Client: The target is a teneurin YD-shell domain-containing protein from Comamonadaceae: MLLPGGQRIDYDIDPLNRRIGKRKNGQQQYRLIYLDDLRPLAELDAQGQLRSLFIYAGQGNAPTLMLREGKTWRLIADHLGSIRLVIDAETGQIGQRLDYDAWGRITHDSQPGFQPFGFAGGLYDPDTQLTRFGARDYDAETGRWTAKDPTLFQR

The starting nanobody, numbered sequentially along its chain: QVKLEESGGGSVQAGGSLRLSCAASGHINSNYQMGWFRQVPGKEREGVARIKSVDGRTWYADSVRDRFTISQDNAKNTVYLQMNSLKLEDTAIYYCTLSSVPLSPGDPPLEVWGQGTQVTVSS

Here is the predicted structure of the unmutated complex.
Amino acid sequence: MLLPGGQRIDYDIDPLNRRIGKRKNGQQQYRLIYLDDLRPLAELDAQGQLRSLFIYAGQGNAPTLMLREGKTWRLIADHLGSIRLVIDAETGQIGQRLDYDAWGRITHDSQPGFQPFGFAGGLYDPDTQLTRFGARDYDAETGRWTAKDPTLFQR
Amino acid sequence: QVKLEESGGGSVQAGGSLRLSCAASGHINSNYQMGWFRQVPGKEREGVARIKSVDGRTWYADSVRDRFTISQDNAKNTVYLQMNSLKLEDTAIYYCTLSSVPLSPGDPPLEVWGQGTQVTVSS
Repeated sequence: MLLPGGQRIDYDIDPLNRRIGKRKNGQQQYRLIYLDDLRPLAELDAQGQLRSLFIYAGQGNAPTLMLREGKTWRLIADHLGSIRLVIDAETGQIGQRLDYDAWGRITHDSQPGFQPFGFAGGLYDPDTQLTRFGARDYDAETGRWTAKDPTLFQR
Repeated sequence: QVKLEESGGGSVQAGGSLRLSCAASGHINSNYQMGWFRQVPGKEREGVARIKSVDGRTWYADSVRDRFTISQDNAKNTVYLQMNSLKLEDTAIYYCTLSSVPLSPGDPPLEVWGQGTQVTVSS
């Protein structure tokens, strides 16, 4: 994918059409390891080292806890499962605050890139402004889905 | 399977009004959005108006704000687009859409399009 301004985004995709990594101008940015068909378990940095571990105690798309850089972060979601606050579980310090319009466009982000989960608990990419739910990307600007769902395997 | 039935298109003089309707049938979770896109031949589709099923929040393109009103009848899974003060530039094919974002890992994403309804505004 070529962005305005000439930057190139390439996603690494597995056989289930899940996002498992990202390259920007040829450089690896991260990798993802999945817990199940849809939910990321871990994020690895460009060198393959553990950056974040995700813990799911709820029914939504996003984890309830993130272990990162020796700290436990609590991800607080709204009724749609969109991440609104990320707080230090020990101190209560706010690491990130997120706000969205009704359609899922980010209207405020106090710490861009702090963690990857956004609207409705999908994987957000600030470079493309797309939110990934398993095999499909949601575009909040248009309210449309941009990739074909591989649900053909569920027939 | 979700299906959309559109009605209400046609021809009207500039300054006139039309009301589009779109009824959804089939299995739909309670947290969906409906609305319209329009397309002038040779151009890309553009969003016109959208409404959220759960709370009735609306969105309008700047070009139609204050002239078009979207509303819903949730008992009938139907949305209406009241188009007032119509302009020549509003001439297009209007497509009803329904979409939903998955709330849990087991929910599939959903996007459905109507057949399209011609709206023609003449001077």

Consultant: All structures here are modelled, and the binding outcomes are predictions drawn from them, not measurements.

Client: The binder's V101, in CDR3, rests against target F119, F133, Y138 and W145. Is V101P predicted to let it engage more strongly?

Consultant: No, far less strongly, and no reliable binding mode emerges. Proline probably distorts the loop where it meets this aromatic cluster.

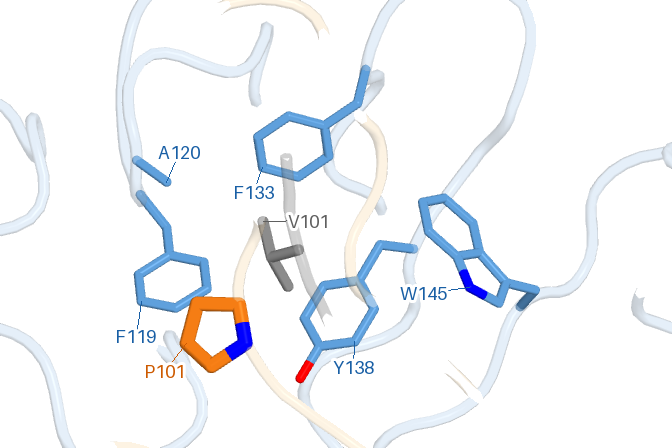
V101P with target F119, F133, Y138 and W145; the old side chain is gray, the new orange and the target blue. These views use one predicted model apiece and draw its polar contacts as dashes; some don't hold up in repeat predictions, and the text doesn't count them.

Client: S99 in CDR3 only grazes target G143. Up, down or flat: predicted binding after S99G?

Consultant: Sharply down, with no dependable placement on the target. Glycine may leave the loop's base too flexible and poorly filled.

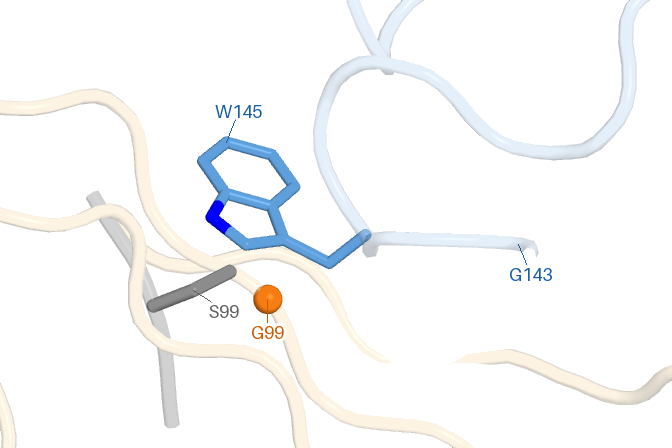
S99G with target G143 and W145.

Client: P102 in CDR3 lies against target F133 and W145, and its backbone hydrogen-bonds to target N61. Does P102K render the modelled binder less effective?

Consultant: Yes, much less, and its position becomes uncertain. Lysine likely sacrifices the ring's rigidity and compact fit against the aromatics.

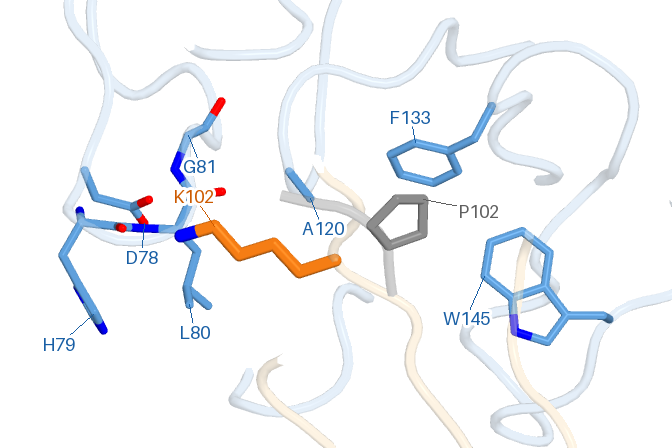
P102K, overlaid on the parent's pose, with target L80, F133 and W145.

Client: L110 in CDR3 just brushes target W145. True or false: relative to the parent, L110P is expected to favor binding.

Consultant: False; it is expected to disfavor it heavily. No convincing complex forms. Proline restricts the backbone and removes its amide hydrogen, which may matter beside the target's strand.

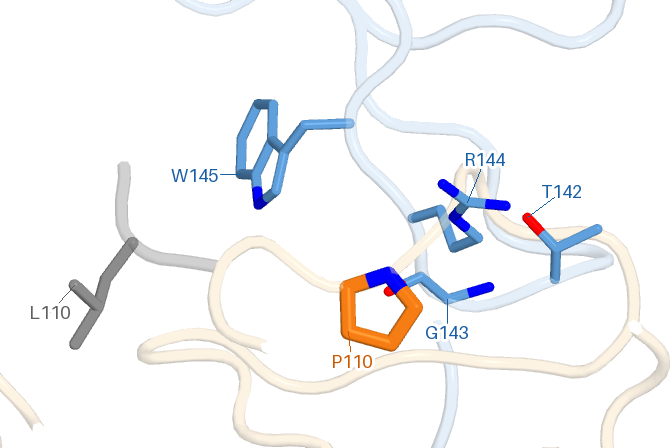
L110P, overlaid on the parent's pose, with target R144 and W145.

Client: Back to P102, against target F133 and W145. Would P102G tighten or loosen the predicted grip?

Consultant: Loosen it greatly, again without a trustworthy pose. Both a long side chain and none at all fare badly, suggesting that proline's ring itself matters.

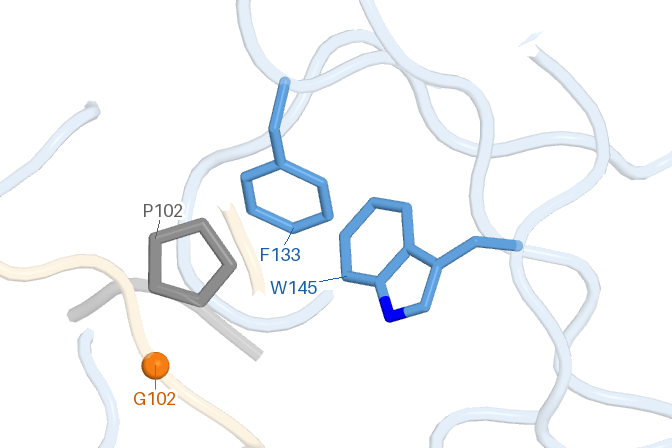
P102G, overlaid on the parent's pose, with target F133 and W145.

Client: Tell me what S99V, replacing the serine that skims target G143, does to predicted affinity.

Consultant: Raises it greatly, so this mutant becomes the parent. V99 lightly touches target Y138, G143 and W145, and the binder's L110 gains a backbone hydrogen bond to W145. The binder's R45 no longer sits near the like-charged target R144, though binder P105 and E111 lose packing against target G60 and W145, respectively. A small branched side chain probably steadies the loop along the target's strand.

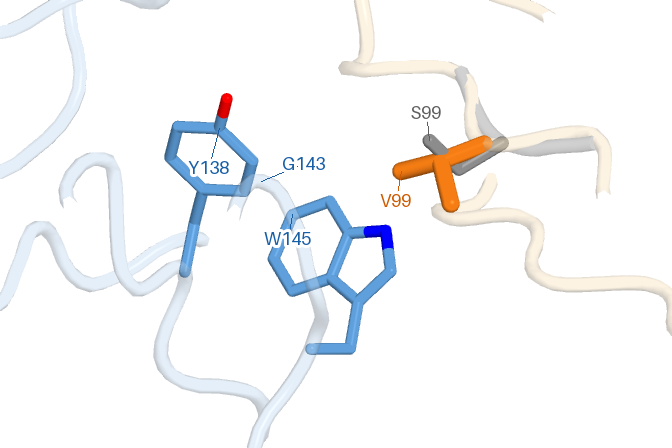
S99V with target Y138, G143 and W145.

Client: R50 in CDR2 leans on target W103 and hydrogen-bonds to the backbone of target T142. Should R50N give stronger engagement in the model?

Consultant: No, weaker. N50 hardly reaches W103, the hydrogen bond disappears, and the binder's K52 shifts from target W103 to A102. Asparagine seems too short for arginine's two jobs.

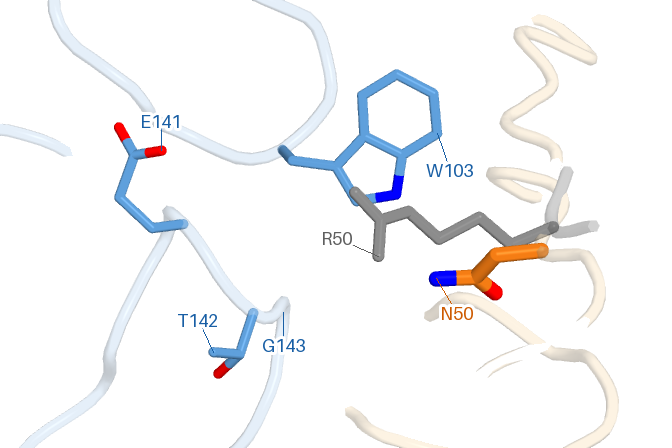
R50N with target W103 and T142.

Client: N31 in CDR1 sits against target L80. Is predicted binding up, down or flat after N31A?

Consultant: Far down. A31 makes no consistent contact, and the binder's L110 loses its hydrogen bond to target W145. That distant loss hints that asparagine helps position the whole binder.

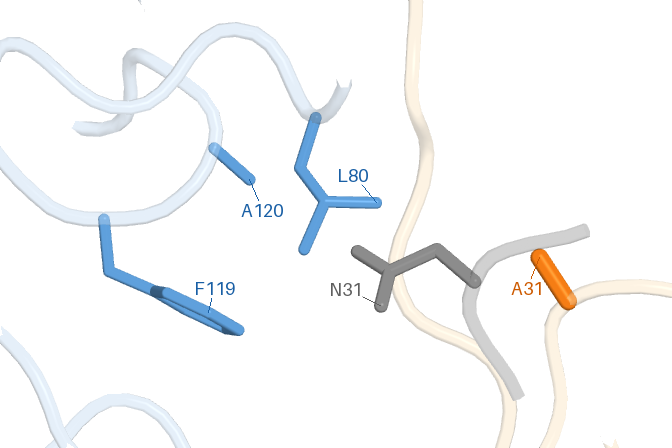
N31A with target L80, F119 and A120.

Client: E111 in CDR3 forms a salt bridge with target R144 and hydrogen-bonds to the backbone of target W145. Is E111M predicted to make the binder less effective?

Consultant: Yes, drastically, leaving no credible docked arrangement. Methionine has similar reach but no charge, so the carboxylate is likely an anchor.

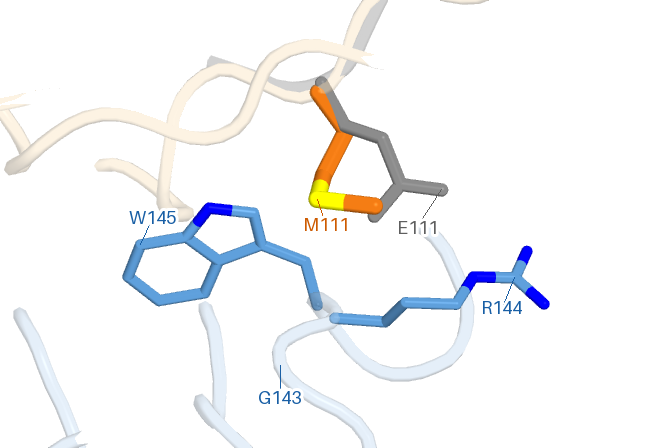
E111M, overlaid on the parent's pose, with target R144 and W145.

Client: Take R50 again, which contacts target W103 and T142. True or false: R50L would favor binding in the model.

Consultant: False; it would strongly disfavor it. L50 only skims those residues, while the binder's K52 picks up target A102. Neither shorter replacement keeps the hydrogen bond, so arginine's length and polar tip both appear useful.

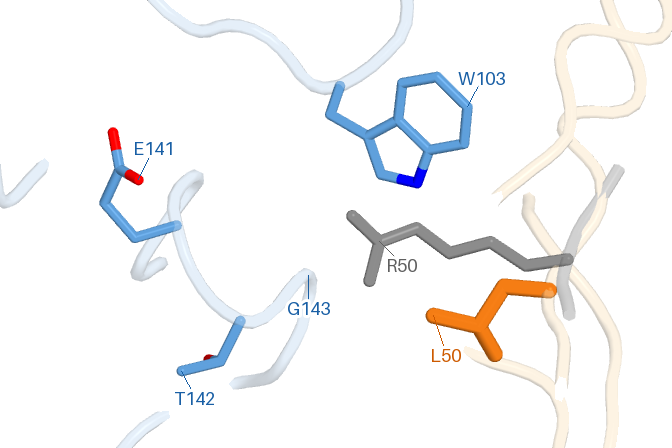
R50L with target W103 and T142.

Client: V99 lightly contacts target Y138, G143 and W145. Is V99F expected to tighten or loosen the hold?

Consultant: Loosen it considerably. F99 presses on target R144, and the binder's E111 loses both its salt bridge and its hydrogen bond. The ring apparently crowds that anchor, whereas glycine and serine may underfill the space.

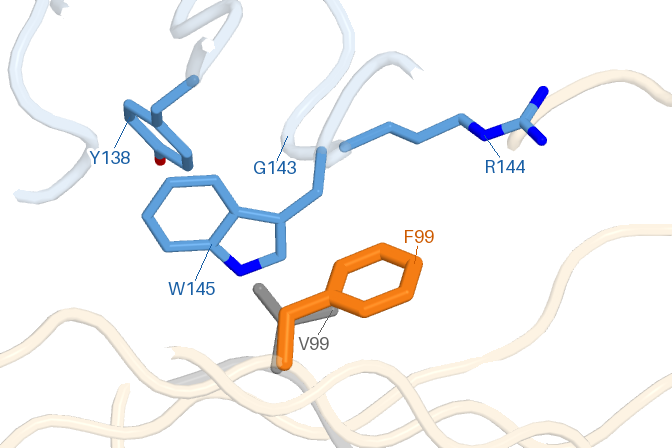
V99F with target Y138, G143, R144 and W145.

Client: What does V101I do to computed affinity, with the valine nestled among target F119, F133, Y138 and W145?

Consultant: Raises it, and this mutant is the new parent, carrying S99V+V101I. Isoleucine meets the same four aromatics. Its extra carbon plausibly fills the cluster better while, unlike proline, preserving the backbone's shape.

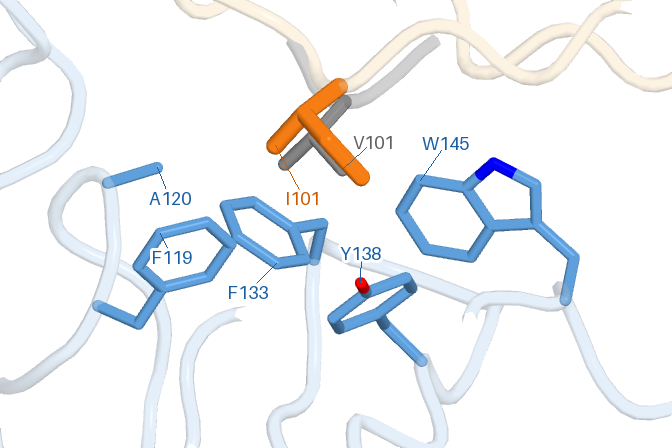
V101I with target F119, F133, Y138 and W145.

Client: S100 in CDR3 makes a backbone hydrogen bond to target W145. Will S100R let the modelled binder engage more strongly?

Consultant: No, less strongly. The bond survives, but the binder's I101 loses contact with target F133. Arginine adds no interaction, and its bulk may nudge the loop aside.

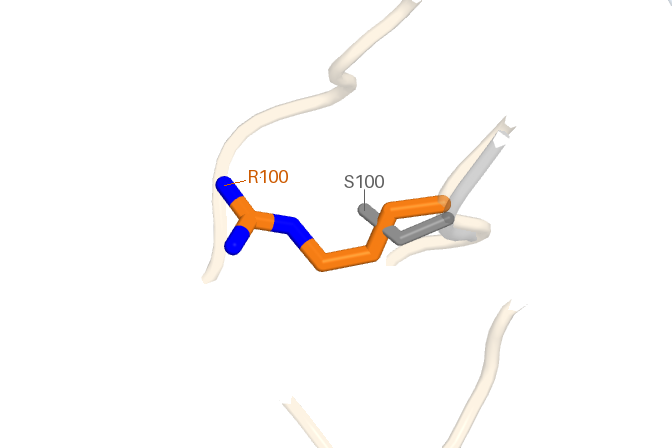
S100R, with no target residue near enough to be drawn.

Client: Q33 in CDR1 rests on target W103 and hydrogen-bonds to the backbone of target G143. Up, down or flat for predicted binding with Q33F?

Consultant: Essentially flat, so the parent stays. F33 lies against target W103, Y138 and G143, and the binder's P105 gains contact with target L38. The added packing may just offset the lost hydrogen bond.

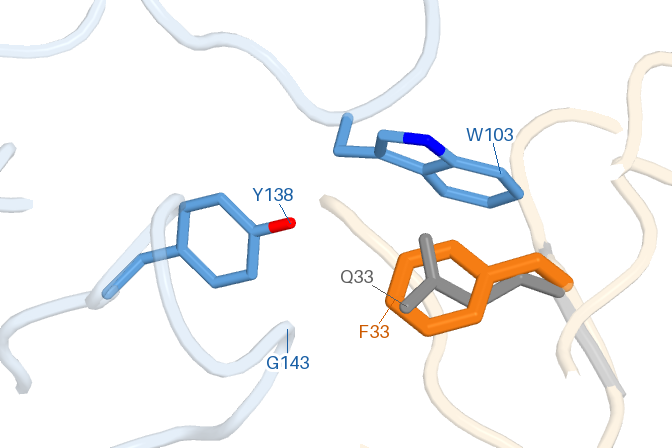
Q33F with target W103, Y138 and G143.

Client: S104 in CDR3 brushes target Q59, G60 and N61. Does S104G make the binder less effective, as predicted?

Consultant: No; about equally effective, and it isn't kept. Glycine retains the same faint contacts, suggesting the hydroxyl contributes little.

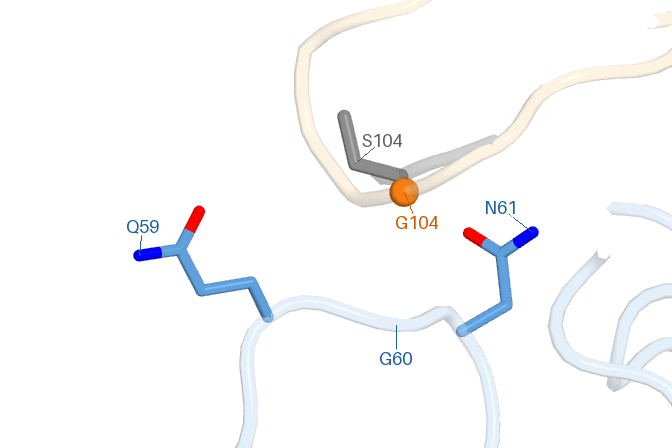
S104G with target Q59, G60 and N61.

Client: L103 in CDR3 lies against target L80. True or false: L103T is predicted to favor binding over the parent.

Consultant: False; predicted binding is about unchanged, and the parent stands. Threonine still meets L80, so a smaller branched side chain seems sufficient.

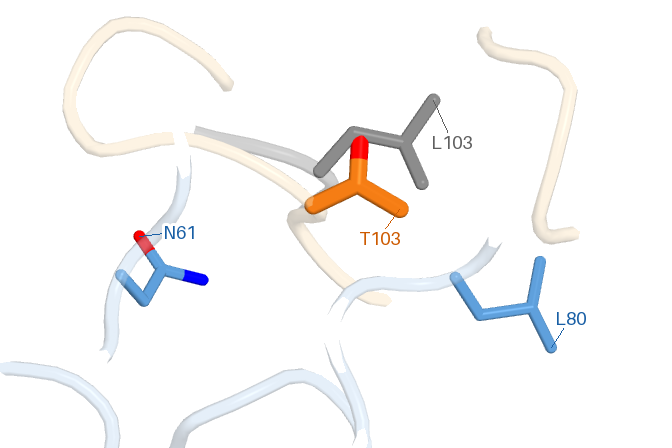
L103T with target N61 and L80.

Client: Which design is best overall?

Consultant: S99V+V101I, predicted to bind far better than the start, with a confidently modelled interface: QVKLEESGGGSVQAGGSLRLSCAASGHINSNYQMGWFRQVPGKEREGVARIKSVDGRTWYADSVRDRFTISQDNAKNTVYLQMNSLKLEDTAIYYCTLVSIPLSPGDPPLEVWGQGTQVTVSS

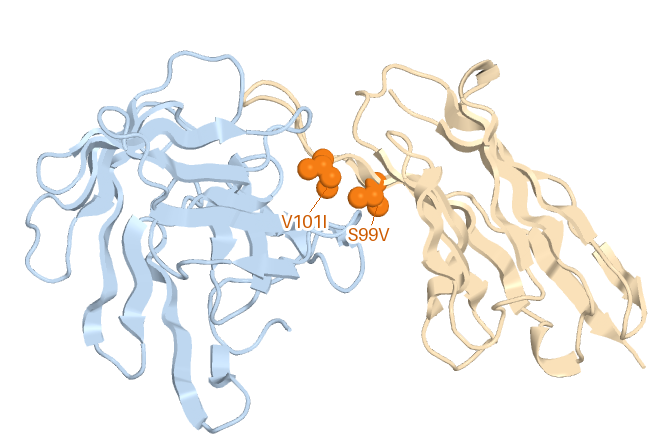
The final complex, target pale blue and binder pale orange, with the side chains changed from the start as orange spheres.

Client: So what does this target want from a binder?

Consultant: The predictions favor compact, nonpolar CDR3 side chains against the target's aromatic cluster of F119, F133, Y138 and W145: valine at binder position 99, isoleucine at 101 and proline at 102. They favor backbone hydrogen bonds to target W145, with serine over arginine at binder position 100. Three polar binder residues are worth keeping: E111 for target R144, R50 for target W103 and T142, and N31 for target L80. Binder positions 33, 103 and 104 each tolerate the replacement tried.

The predictions disfavor new prolines at binder positions 101 and 110, glycine at 99 or 102, lysine at 102, an aromatic ring at 99, shorter side chains at 31 or 50, and losing the negative charge at 111.